# Design review: an antibody Fv against a Cafeteria roenbergensis bromo domain-containing protein

The target was a bromo domain-containing protein from Cafeteria roenbergensis.

Target sequence (residues named without a prefix): MSGDAAAAMLRLRLLQYLARIRRDDCYGLLNDEVNPEEVPGYADVIKQPMAWETMHKKILANEYDSIGAFEADFRLTCDNAMTFNAADTPWHEVATALLKAHGGLRKDSG

Starting Fv (heavy chain H: and light chain L:, each numbered sequentially): VH: EVQLQQSGADLVKPGASVKLSCTASGFDITRQGIHWVKQRPEQGLEWIGRIYPTYDLIKYDPKFQGKATITTDTSSNTAYLQLSSLTSEDTAVYYCASWSDNLLDSFDYWGQGTSVTVSS VL: DIQMTQSPASLSASVGETVTITCRASGNIRNYLAWYQQKQGKSPQLLVYSASNLADGVPSRFSGSGSGTQYSLKINSLQPEDFGSYYCQHSYSYPHTFGGGTKLEIK

A model of the two together, with the target as the first chain:
């Protein structure tokens, strides 16, 4: 398989994984990066912002060279939400659920 | 067109249980949460709880822990509210409600309400 | 739990007047606040979401404002069909508590 074909296959797989994640975040709570001007204190707590739309743009720009790199950004998105938001809020709840449902993105059947 | 259709009125005895239904059409409840709201006669609205069926995530107001049980049957696109150990304080209209896809913070869709009357 | 204190509990006004209903949250709810109208015998209906955005089909005489812990619903040029009860609700955290309600009576 050529390097171009392998990169295309990886991009397709990552788009499929992201589509599942976005479907399960049905209200889009983690879809966009937090605007620090609208959320005081966010930038003081969260040093590496991440979101589904940011990950989408990274897939299209070929910034992921492995499923593991993509999974790291998925975990970062959820961890940021759980760090900044109290446990009794929707953002924390959805992040926890998504980690439980999608925490192993390398979907080995066996 | 989005609709939430609720079951009919119930007259029940103290100590019994009742199970109310809320059937969605025009959207898939597995993709959106269903919330339950109580309104006693001449009283305001009280949020009971919510289920997100995709995750089986159920949240209750602590005041309704042990009183209310929220479940779903995704094959019939229906959510249920079961109320146990009924007392006169459970006499109320019960609404189901849902957020739209883009409105985390508001209920765009409401059922018509189900009246539950608890009498001796 | 965040509690919503809504005032006034009841209000009488004439057609054409401007009225304001307020909600105070016991903690910052960051504009995750909705306003509902409920007419006698009917389900509640959404008026305002995210503190200041009008729901589809709501007349422009309704407006929401506020931030942090203080929020208001204003009804300009009151019409006969505006009679009913009004409720605020936050969705910032669980439980998603409602305000106590305001009964608006038209003279």
């Amino acid at each position: 398989m050529s390097g171009d074909a392998a990169a295309a296959m990886l991009r397709l797989r990552l788009l499929q994984y992201l589509a599942r994640i976005r479907r399960d975040d049905c209200y889009g709570l983690l879809n966009d990066e937090v605007n620090p001007e609208e959320v005081p204190g966010y930038a003081d707590v969260i040093k590496q912002p991440m979101a589904w739309e940011t990950m989408h743009k990274k897939i299209l720009a070929n910034e992921y060279d492995s499923i593991g790199a993509f999974e790291a950004d998925f975990r970062l998105t959820c961890d940021n939400a759980m760090t900044f938001n109290a446990a009794d809020t929707p953002w924390h709840e959805v992040a926890t659920a998504l980690l439980k449902a999608h925490g192993g993105l390398r979907k080995d059947s066996g | 067109e989005v609709q939430l259709q609720q079951s009919g009125a119930d007259l029940v005895k103290p100590g019994a249980s009742v199970k109310l239904s809320c059937t969605a059409s025009g959207f898939d409840i597995t993709r959106q949460g269903i919330h339950w709201v109580k309104q006693r006669p001449e009283q305001g609205l009280e949020w009971i709880g919510r289920i997100y069926p995709t995750y089986d995530l159920i949240k209750y107001d602590p005041k309704f822990q042990g009183k209310a049980t929220i479940t779903t049957d995704t094959s019939s696109n229906t959510a249920y509210l079961q109320l146990s150990s009924l007392t006169s304080e459970d006499t109320a209209v019960y609404y189901c409600a849902s957020w739209s896809d883009n409105l985390l913070d508001s209920f765009d869709y409401w059922g018509q309400g189900t009246s539950v009357t608890v009498s001796s | 739990d965040i509690q919503m204190t809504q005032s006034p509990a009841s209000l009488s006004a004439s057609v054409g007047e401007t009225v304001t209903i307020t909600c105070r949250a016991s903690g910052n709810i960051r504009n995750y606040l909705a306003w509902y109208q409920q007419k006698q015998g009917k389900s509640p209906q959404l008026l305002v979401y995210s503190a200041s955005n009008l729901a589809d089909g709501v007349p422009s005489r309704f407006s929401g404002s506020g931030s942090g812990t203080q929020y208001s619903l204003k009804i300009n040029s009151l019409q006969p069909e505006d009679f009913g009860s009004y409720y605020c609700q936050h969705s910032y955290s669980y439980p998603h508590t409602f305000g106590g309600g305001t009964k608006l009576e038209i003279k």

All structures and outcomes here were predicted rather than measured, and real binding may differ.

## H:I29F/H:Y55I/L:Y92F

On the matter of H:I29F/H:Y55I/L:Y92F, predicted binding improved greatly, and this variant became the working design. The starting Fv could not be placed reliably on the target. Now H:Ile55 in CDR-H2 rested against target Asp24 and L:Phe92 in CDR-L3 against target Trp91, while H:Phe29 in CDR-H1 made no consistent contact. Phenylalanine plausibly suited the nonpolar face of tryptophan, but no single mutation could be credited.

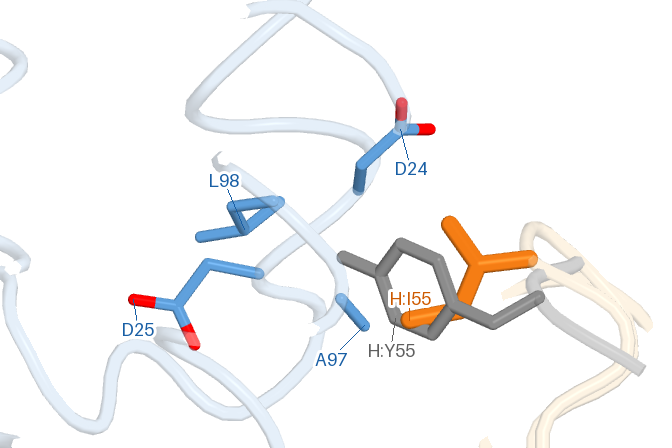
H:Y55I near target Asp24, Asp25, Ala97 and Leu98, with the old side chain gray, the new one orange and target residues blue. Throughout, dashed lines are the polar contacts of just the one model drawn; only those that persist from model to model count as bonds in the text.

## H:G33W/H:L57Q/H:L104W

In silico, the H:G33W/H:L57Q/H:L104W variant's affinity declined relative to the working design, which was kept. In CDR-H1, H:Trp33 retained glycine's backbone hydrogen bond to Tyr27 and added packing against Tyr27, Pro90 and Val94. In CDR-H3, H:Trp104 reached Tyr27, Leu29 and Trp91, where leucine had only grazed Tyr27. However, H:Gln57 in CDR-H2 kept Glu93 but lost Ala97, and H:Tyr52 left Tyr27 for a hydrogen bond to the Asp24 backbone. The added bulk may have displaced more useful packing.

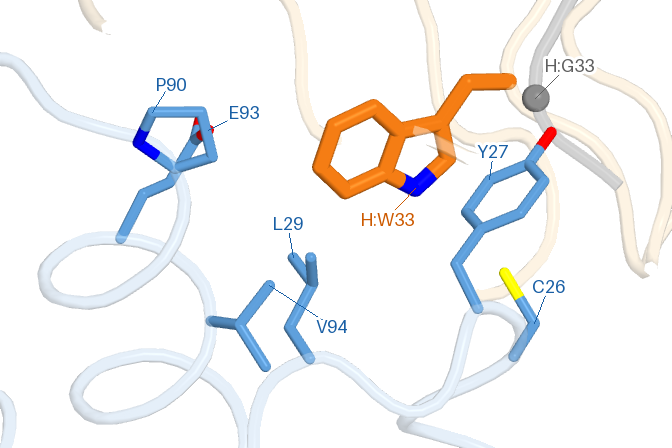
H:G33W with target Tyr27, Pro90, Val94 and their neighbours.

## H:Q32L/H:L104I

Should H:Q32L/H:L104I be adopted, the prediction ran, the target would be held more tightly, and both mutations entered the working design. H:Leu32 in CDR-H1 gave up glutamine's hydrogen bond and most of its contact with Tyr27. In exchange, H:Ile104 settled against Tyr27 and Leu29, and H:Trp99 gained a backbone hydrogen bond to Tyr27. Isoleucine's branching may have fitted this hydrophobic stretch of loop better than leucine's, although it was not tested alone.

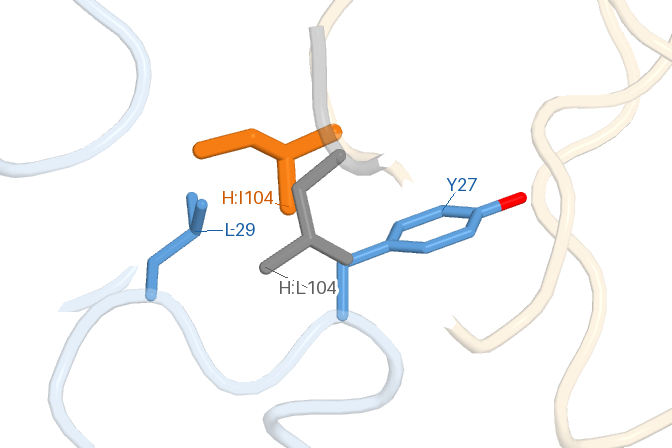
H:L104I beside target Tyr27 and Leu29.

## H:L57I/L:R30N/L:Y32S

Variant H:L57I/L:R30N/L:Y32S was predicted to be strongly affinity-lowering and was dropped. It had no reliable binding position. Previously, H:Leu57 had lain against helix residues Glu93 and Ala97, while in CDR-L1, L:Arg30 had brushed Val39 and Phe84 and L:Tyr32 had met Trp91. Serine was probably too small to replace that aromatic contact, though the other mutations may have contributed.

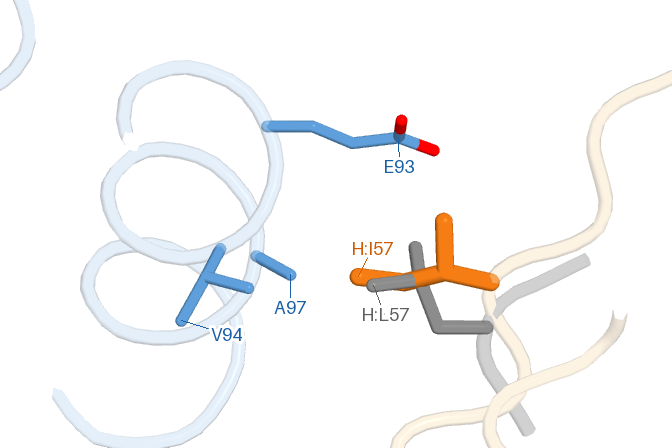
H:L57I near target Glu93, Val94 and Ala97.

## H:R50G/L:R30H/L:Y94M

With H:R50G/L:R30H/L:Y94M, the binder was expected to bind far less tightly, so the working design stood. No dependable complex emerged. L:Arg30 had been peripheral, but H:Arg50 in CDR-H2 had formed a salt bridge with Glu93, which glycine cannot do. L:Tyr94 in CDR-L3 had lain across Thr89, Pro90 and Glu93, hydrogen-bonding to Glu93 and, backbone to backbone, to Asp88. Methionine lacks its ring and hydroxyl, so Glu93 was probably left without these polar partners.

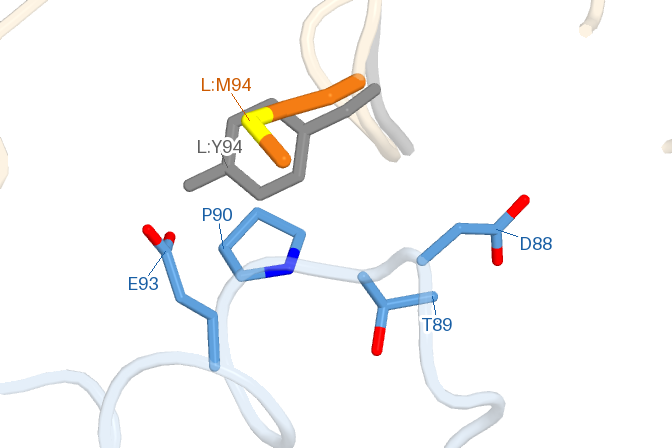
L:Y94M, with the variant laid onto the earlier design's pose, near target Asp88, Thr89, Pro90 and Glu93.

## L:F92L/L:S93R

In essence, L:F92L/L:S93R pushed predicted binding downward, and neither CDR-L3 mutation was kept. L:Leu92 still met Trp91, and L:Arg93 added a salt bridge to serine's contact with Asp88. H:Ile104 also gained Pro90 and Trp91, but H:Trp99 lost its backbone hydrogen bond to Tyr27. The new charge pair apparently did not repay the loss of that bond or of the aromatic ring beside Trp91.

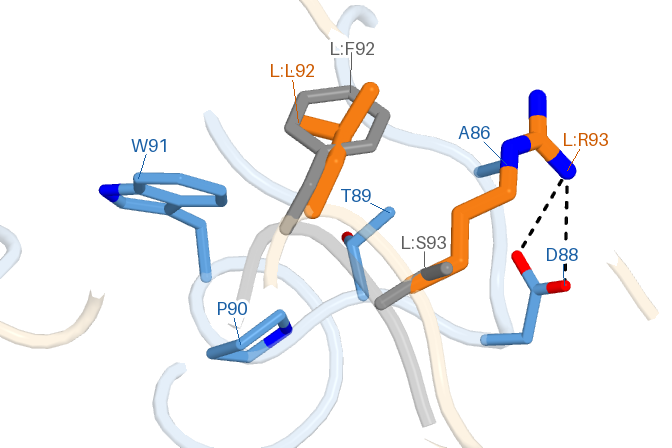
L:F92L/L:S93R near target Asp88, Thr89, Pro90 and Trp91.

## H:D101G/H:I104T/L:F92I

As for H:D101G/H:I104T/L:F92I, modelled binding suffered badly, and the variant was set aside. In CDR-H3, H:Gly101 lost aspartate's faint contact with Cys26 and Tyr27, and H:Thr104 no longer engaged Tyr27 or Leu29. L:Ile92 stayed against Trp91. A new hydrogen bond from H:His35 to Tyr27 and contact between H:Tyr52 and Val94 did not compensate. Threonine may have been too small and polar for the patch isoleucine had covered.

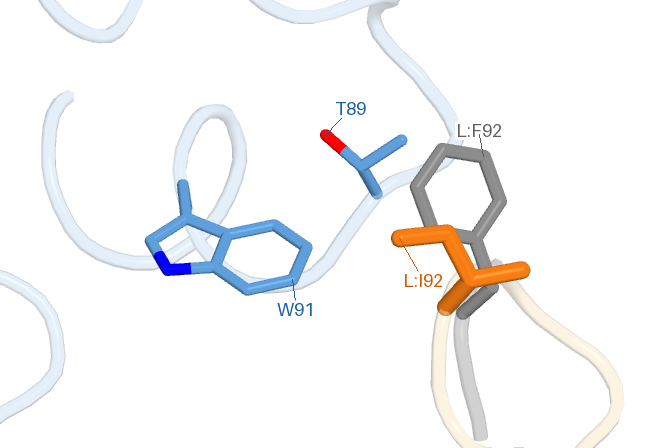
L:F92I beside target Thr89 and Trp91.

## H:T54N/L:Y94H

The computed affinity of H:T54N/L:Y94H fell far below that of the working design, which stayed in place. H:Thr54 in CDR-H2 had rested on Asp24, but the variant's placement was too uncertain to show new contacts. Histidine is aromatic and can hydrogen-bond, yet it may have been too short to reach Glu93 as L:Tyr94 had.

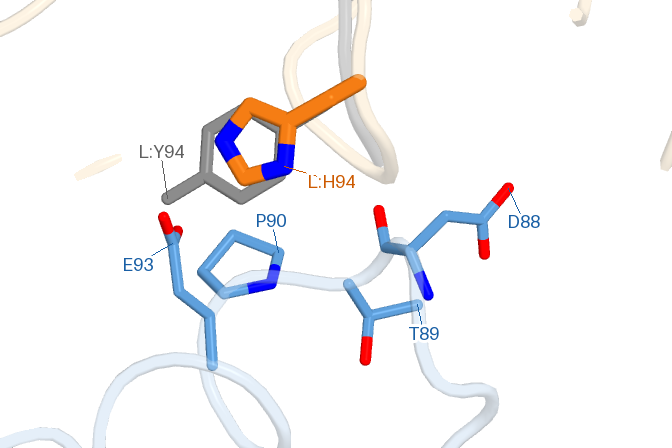
L:Y94H near target Asp88, Thr89, Pro90 and Glu93.

## H:I104D/L:S91V/L:Y94W

Had H:I104D/L:S91V/L:Y94W been adopted, the predicted hold on the target would have been much weaker. The variant found no convincing binding mode. Aspartate put a charge where H:Ile104 had covered Tyr27 and Leu29, and tryptophan enlarged the side chain facing Pro90 and Glu93. Either seemed a likelier cause than the change to L:Ser91 in CDR-L3, which had only skimmed Pro90.

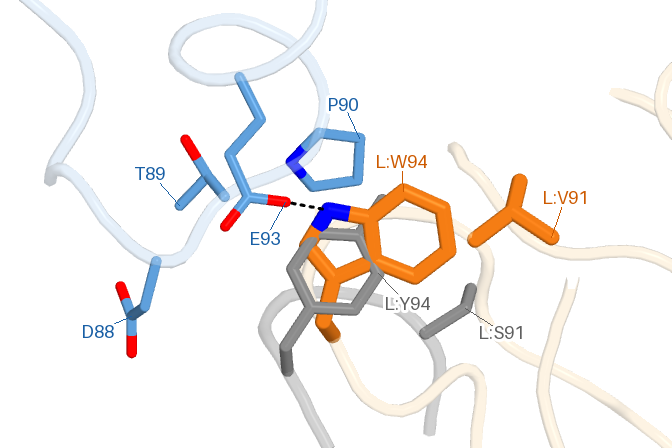
L:Y94W and L:S91V with target Asp88, Thr89, Pro90 and Glu93.

## H:S100H/H:L103M/L:Y94I

Variant H:S100H/H:L103M/L:Y94I was computed to be sharply affinity-lowering and was not retained. Its position on the target was unresolved. H:Ser100 and H:Leu103 in CDR-H3 had made only glancing contact with Tyr27, so suspicion fell mainly on L:Ile94, whose side chain offered neither a flat ring for Pro90 nor a hydrogen bond for Glu93.

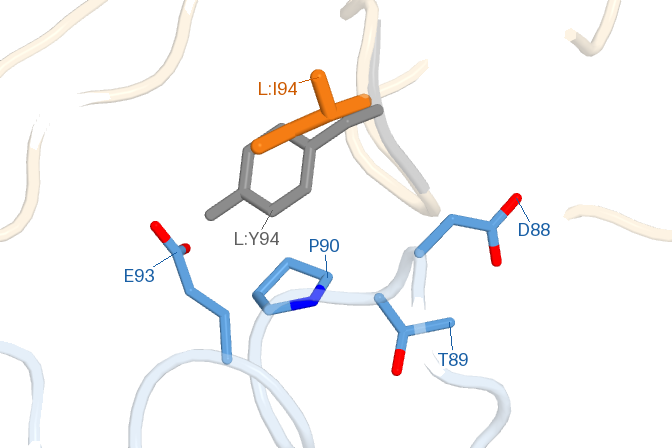
L:Y94I, with the variant superimposed on the earlier design's pose, near target Asp88, Thr89, Pro90 and Glu93.

## H:L32A/H:Y52F/L:R30D

With H:L32A/H:Y52F/L:R30D, the Fv was expected to bind much more loosely, and the working design was unchanged. No trustworthy complex was obtained, and the earlier contacts did not explain why. H:Leu32 and L:Arg30 had been marginal, and phenylalanine preserved the ring that H:Tyr52 had set against Tyr27. The missing hydroxyl, the smaller alanine or the charge reversal could each have mattered.

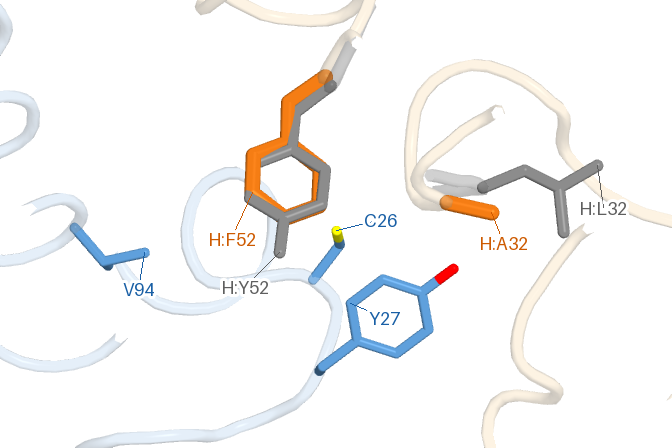
H:Y52F and H:L32A, with the variant overlaid on the earlier design's pose, near target Cys26, Tyr27 and Val94.

## H:Y52L/H:S98T/L:Y94D

Put simply, H:Y52L/H:S98T/L:Y94D drove predicted binding steeply downward, and it was discarded. The variant could not be docked with confidence. H:Ser98 in CDR-H3 had been only lightly involved with Tyr27, whereas the other mutations removed the rings facing Tyr27 and Pro90. L:Asp94 may also have been repelled by the acidic Asp88 and Glu93.

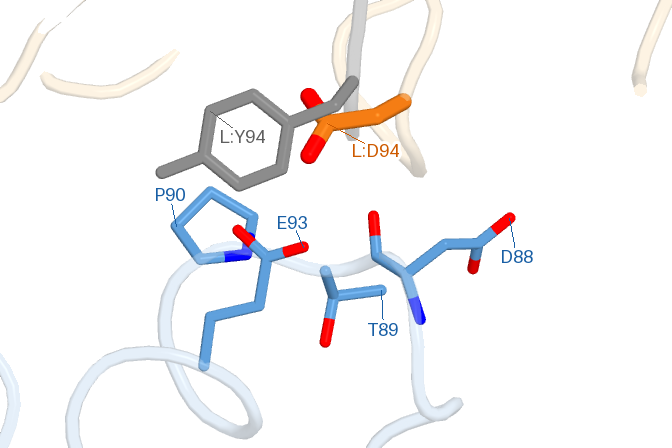
L:Y94D near target Asp88, Thr89, Pro90 and Glu93.

## H:G33D/L:S93N

In the case of H:G33D/L:S93N, predicted binding suffered severely, and neither mutation was carried forward. No clear bound arrangement remained. H:Gly33 had made a backbone hydrogen bond to Tyr27, and L:Ser93 had sat against Asp88. Larger residues at both positions had already appeared in weaker variants, suggesting, without isolating either, that small side chains suited these close approaches.

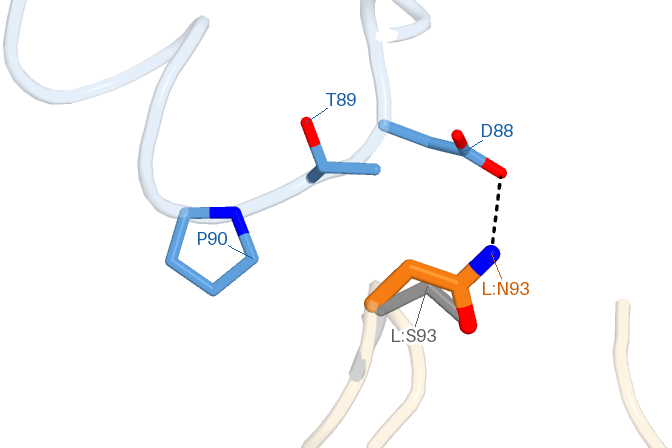
L:S93N beside target Asp88, Thr89 and Pro90.

## H:I58L/H:I104E

In silico, the affinity of H:I58L/H:I104E declined greatly relative to the working design, which was retained. H:Leu58 in CDR-H2 grazed Glu93 just as isoleucine had. H:Glu104, however, lost hold of Tyr27 and Leu29, and the Fv shifted on the target. Together with the threonine and aspartate variants, this suggested that the patch disfavored polar or acidic partners.

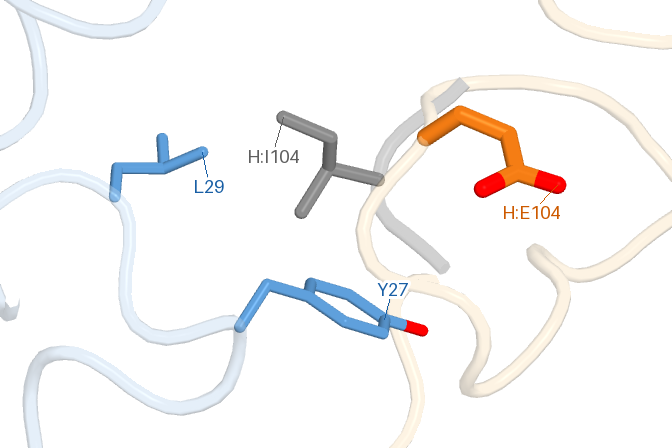
H:I104E with target Tyr27 and Leu29.

## H:L103K/H:S106N/H:D108N

Should H:L103K/H:S106N/H:D108N be adopted, the target was predicted to be held more tightly, and these CDR-H3 mutations joined the working design. Their own contacts did not explain the gain: H:Lys103 only brushed Tyr27, as leucine had, and the other two positions had no consistent contact before or after. Nearby, H:Asn102 gained packing against Tyr27, and H:Ile104 extended to Pro90 and Trp91. The loop may have settled differently, or its more positive charge may have suited a site with several acidic residues.

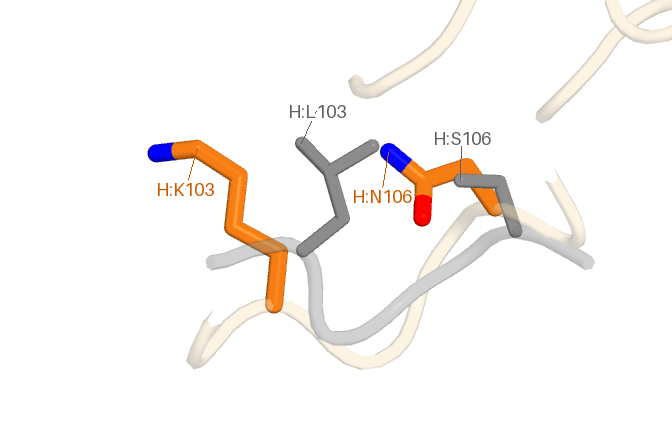
H:L103K and H:S106N, with no target residue close enough to be drawn.

## H:T54H/L:F92V/L:Y94W

Variant H:T54H/L:F92V/L:Y94W was modelled as strongly affinity-lowering and went no further. It lacked a credible binding position, and every mutation had altered a contacting residue: H:Thr54 against Arg23 and Asp24, L:Phe92 against Trp91, and L:Tyr94 against Thr89, Pro90 and Glu93. Shrinking one side chain while enlarging the others may have spoiled the fit.

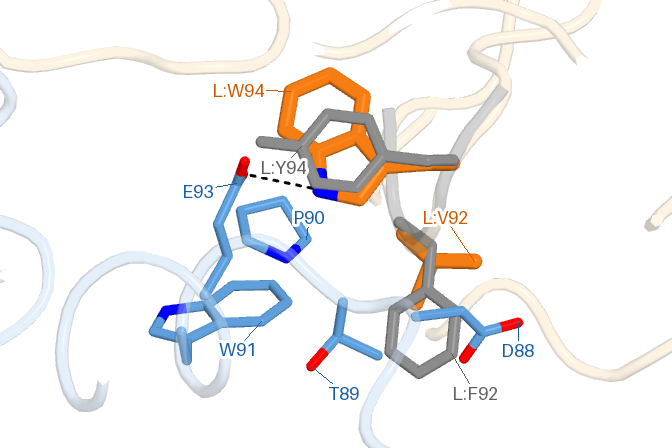
L:Y94W and L:F92V near target Asp88, Thr89, Pro90, Trp91 and Glu93.

## H:T30S/H:Y52S/L:Y94W

With H:T30S/H:Y52S/L:Y94W, the binder was expected to bind far less tightly, and the working design stood. H:Ser30 in CDR-H1 remained peripheral. L:Trp94 kept the hydrogen bonds to Asp88 and Glu93 and most of tyrosine's packing. H:Ser52, however, only grazed Cys26, where tyrosine had covered Cys26 and Tyr27. H:Lys59 replaced H:Arg50 in the Glu93 salt bridge, H:Leu57 lost Ala97, and H:Thr54 gained a hydrogen bond to Asp24. Losing the H:Tyr52 ring was a plausible cause, as was this rearrangement along the helix.

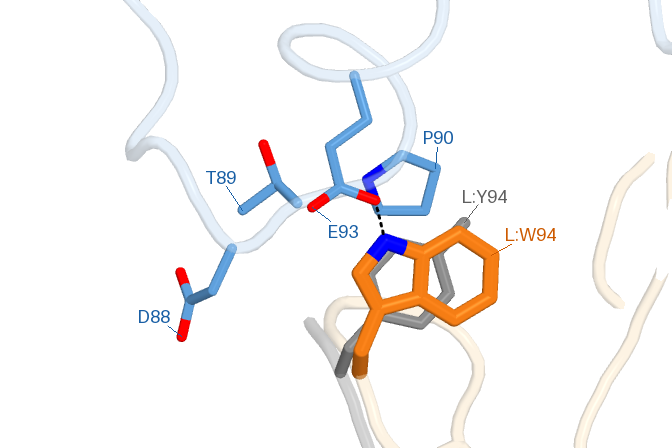
L:Y94W beside target Asp88, Thr89, Pro90 and Glu93.

## H:Y52V/H:N102F/L:Y32L

Overall, H:Y52V/H:N102F/L:Y32L pushed computed binding far downward, and it was not kept. H:Val52 lost Tyr27 and scarcely reached Cys26, while L:Leu32 still met Trp91. H:Phe102 lay against Leu29 and Trp91 instead of Tyr27, and H:Ile104 lost those same two residues. The phenylalanine thus appeared to displace a neighbour rather than enlarge the interface.

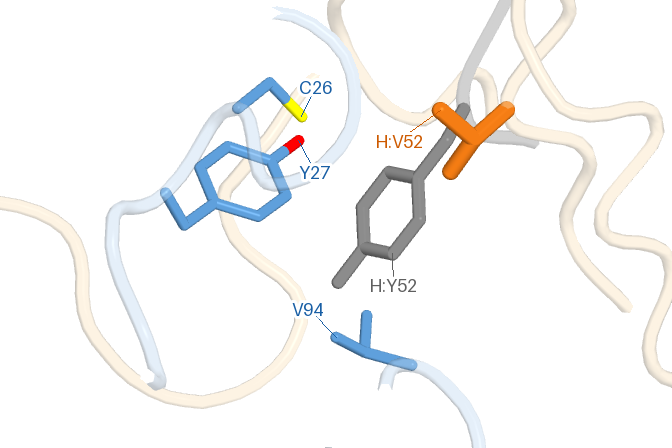
H:Y52V near target Cys26, Tyr27 and Val94.

## The final design

The best design combined H:I29F/H:Y55I/L:Y92F, H:Q32L/H:L104I and H:L103K/H:S106N/H:D108N. It was predicted to bind far better than the starting Fv, although its interface was modelled with only moderate confidence.

Final sequence: VH: EVQLQQSGADLVKPGASVKLSCTASGFDFTRLGIHWVKQRPEQGLEWIGRIYPTIDLIKYDPKFQGKATITTDTSSNTAYLQLSSLTSEDTAVYYCASWSDNKIDNFNYWGQGTSVTVSS VL: DIQMTQSPASLSASVGETVTITCRASGNIRNYLAWYQQKQGKSPQLLVYSASNLADGVPSRFSGSGSGTQYSLKINSLQPEDFGSYYCQHSFSYPHTFGGGTKLEIK

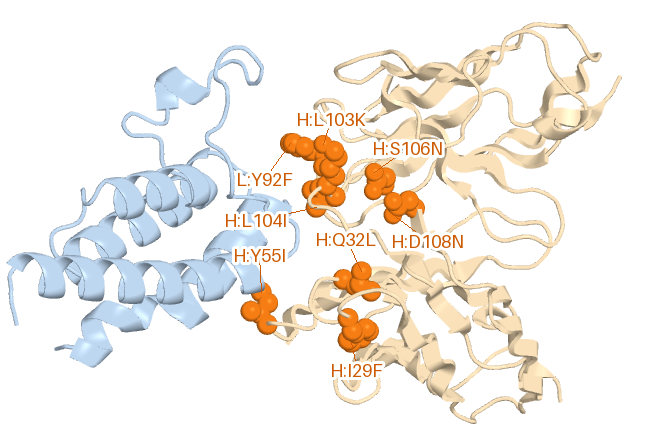
The whole final complex, with the target pale blue, the binder pale orange and side chains that differ from the start as orange spheres.

## What the predictions favored

The predictions favored a binder that surrounded target Tyr27 while gripping the stretch from Asp88 to Ala97. Because mutations always came in groups, the preferences at individual positions remained inferences.

Tyr27 received backbone hydrogen bonds from H:Gly33 and H:Trp99, a hydrogen bond from H:Ser98, and packing from H:Tyr52, H:Trp99 and H:Asn102. A medium-sized, branched hydrophobic residue did best at H:104, where isoleucine linked Tyr27 and Leu29 with Pro90 and Trp91. H:Thr54 and H:Ile55 covered the edge at Asp24.

On the other side, the favored arrangement placed aromatic L:Tyr32 and L:Phe92 against Trp91, small L:Ser93 against Asp88, and nonpolar H:Leu57 against Ala97. Glu93 was paired with the positive charge of H:Arg50 and a hydrogen bond from L:Tyr94, which also covered Thr89 and Pro90.

Every variant that replaced H:Tyr52 or L:Tyr94, or put a polar or acidic residue at H:104, was predicted to bind far more weakly. Larger residues at H:33 or L:93 and aliphatic ones at L:92 also accompanied losses. Added bulk or a new salt bridge did not pay when existing contacts with Tyr27 were lost, whereas polar changes at CDR-H3 positions with little or no target contact accompanied better predicted binding.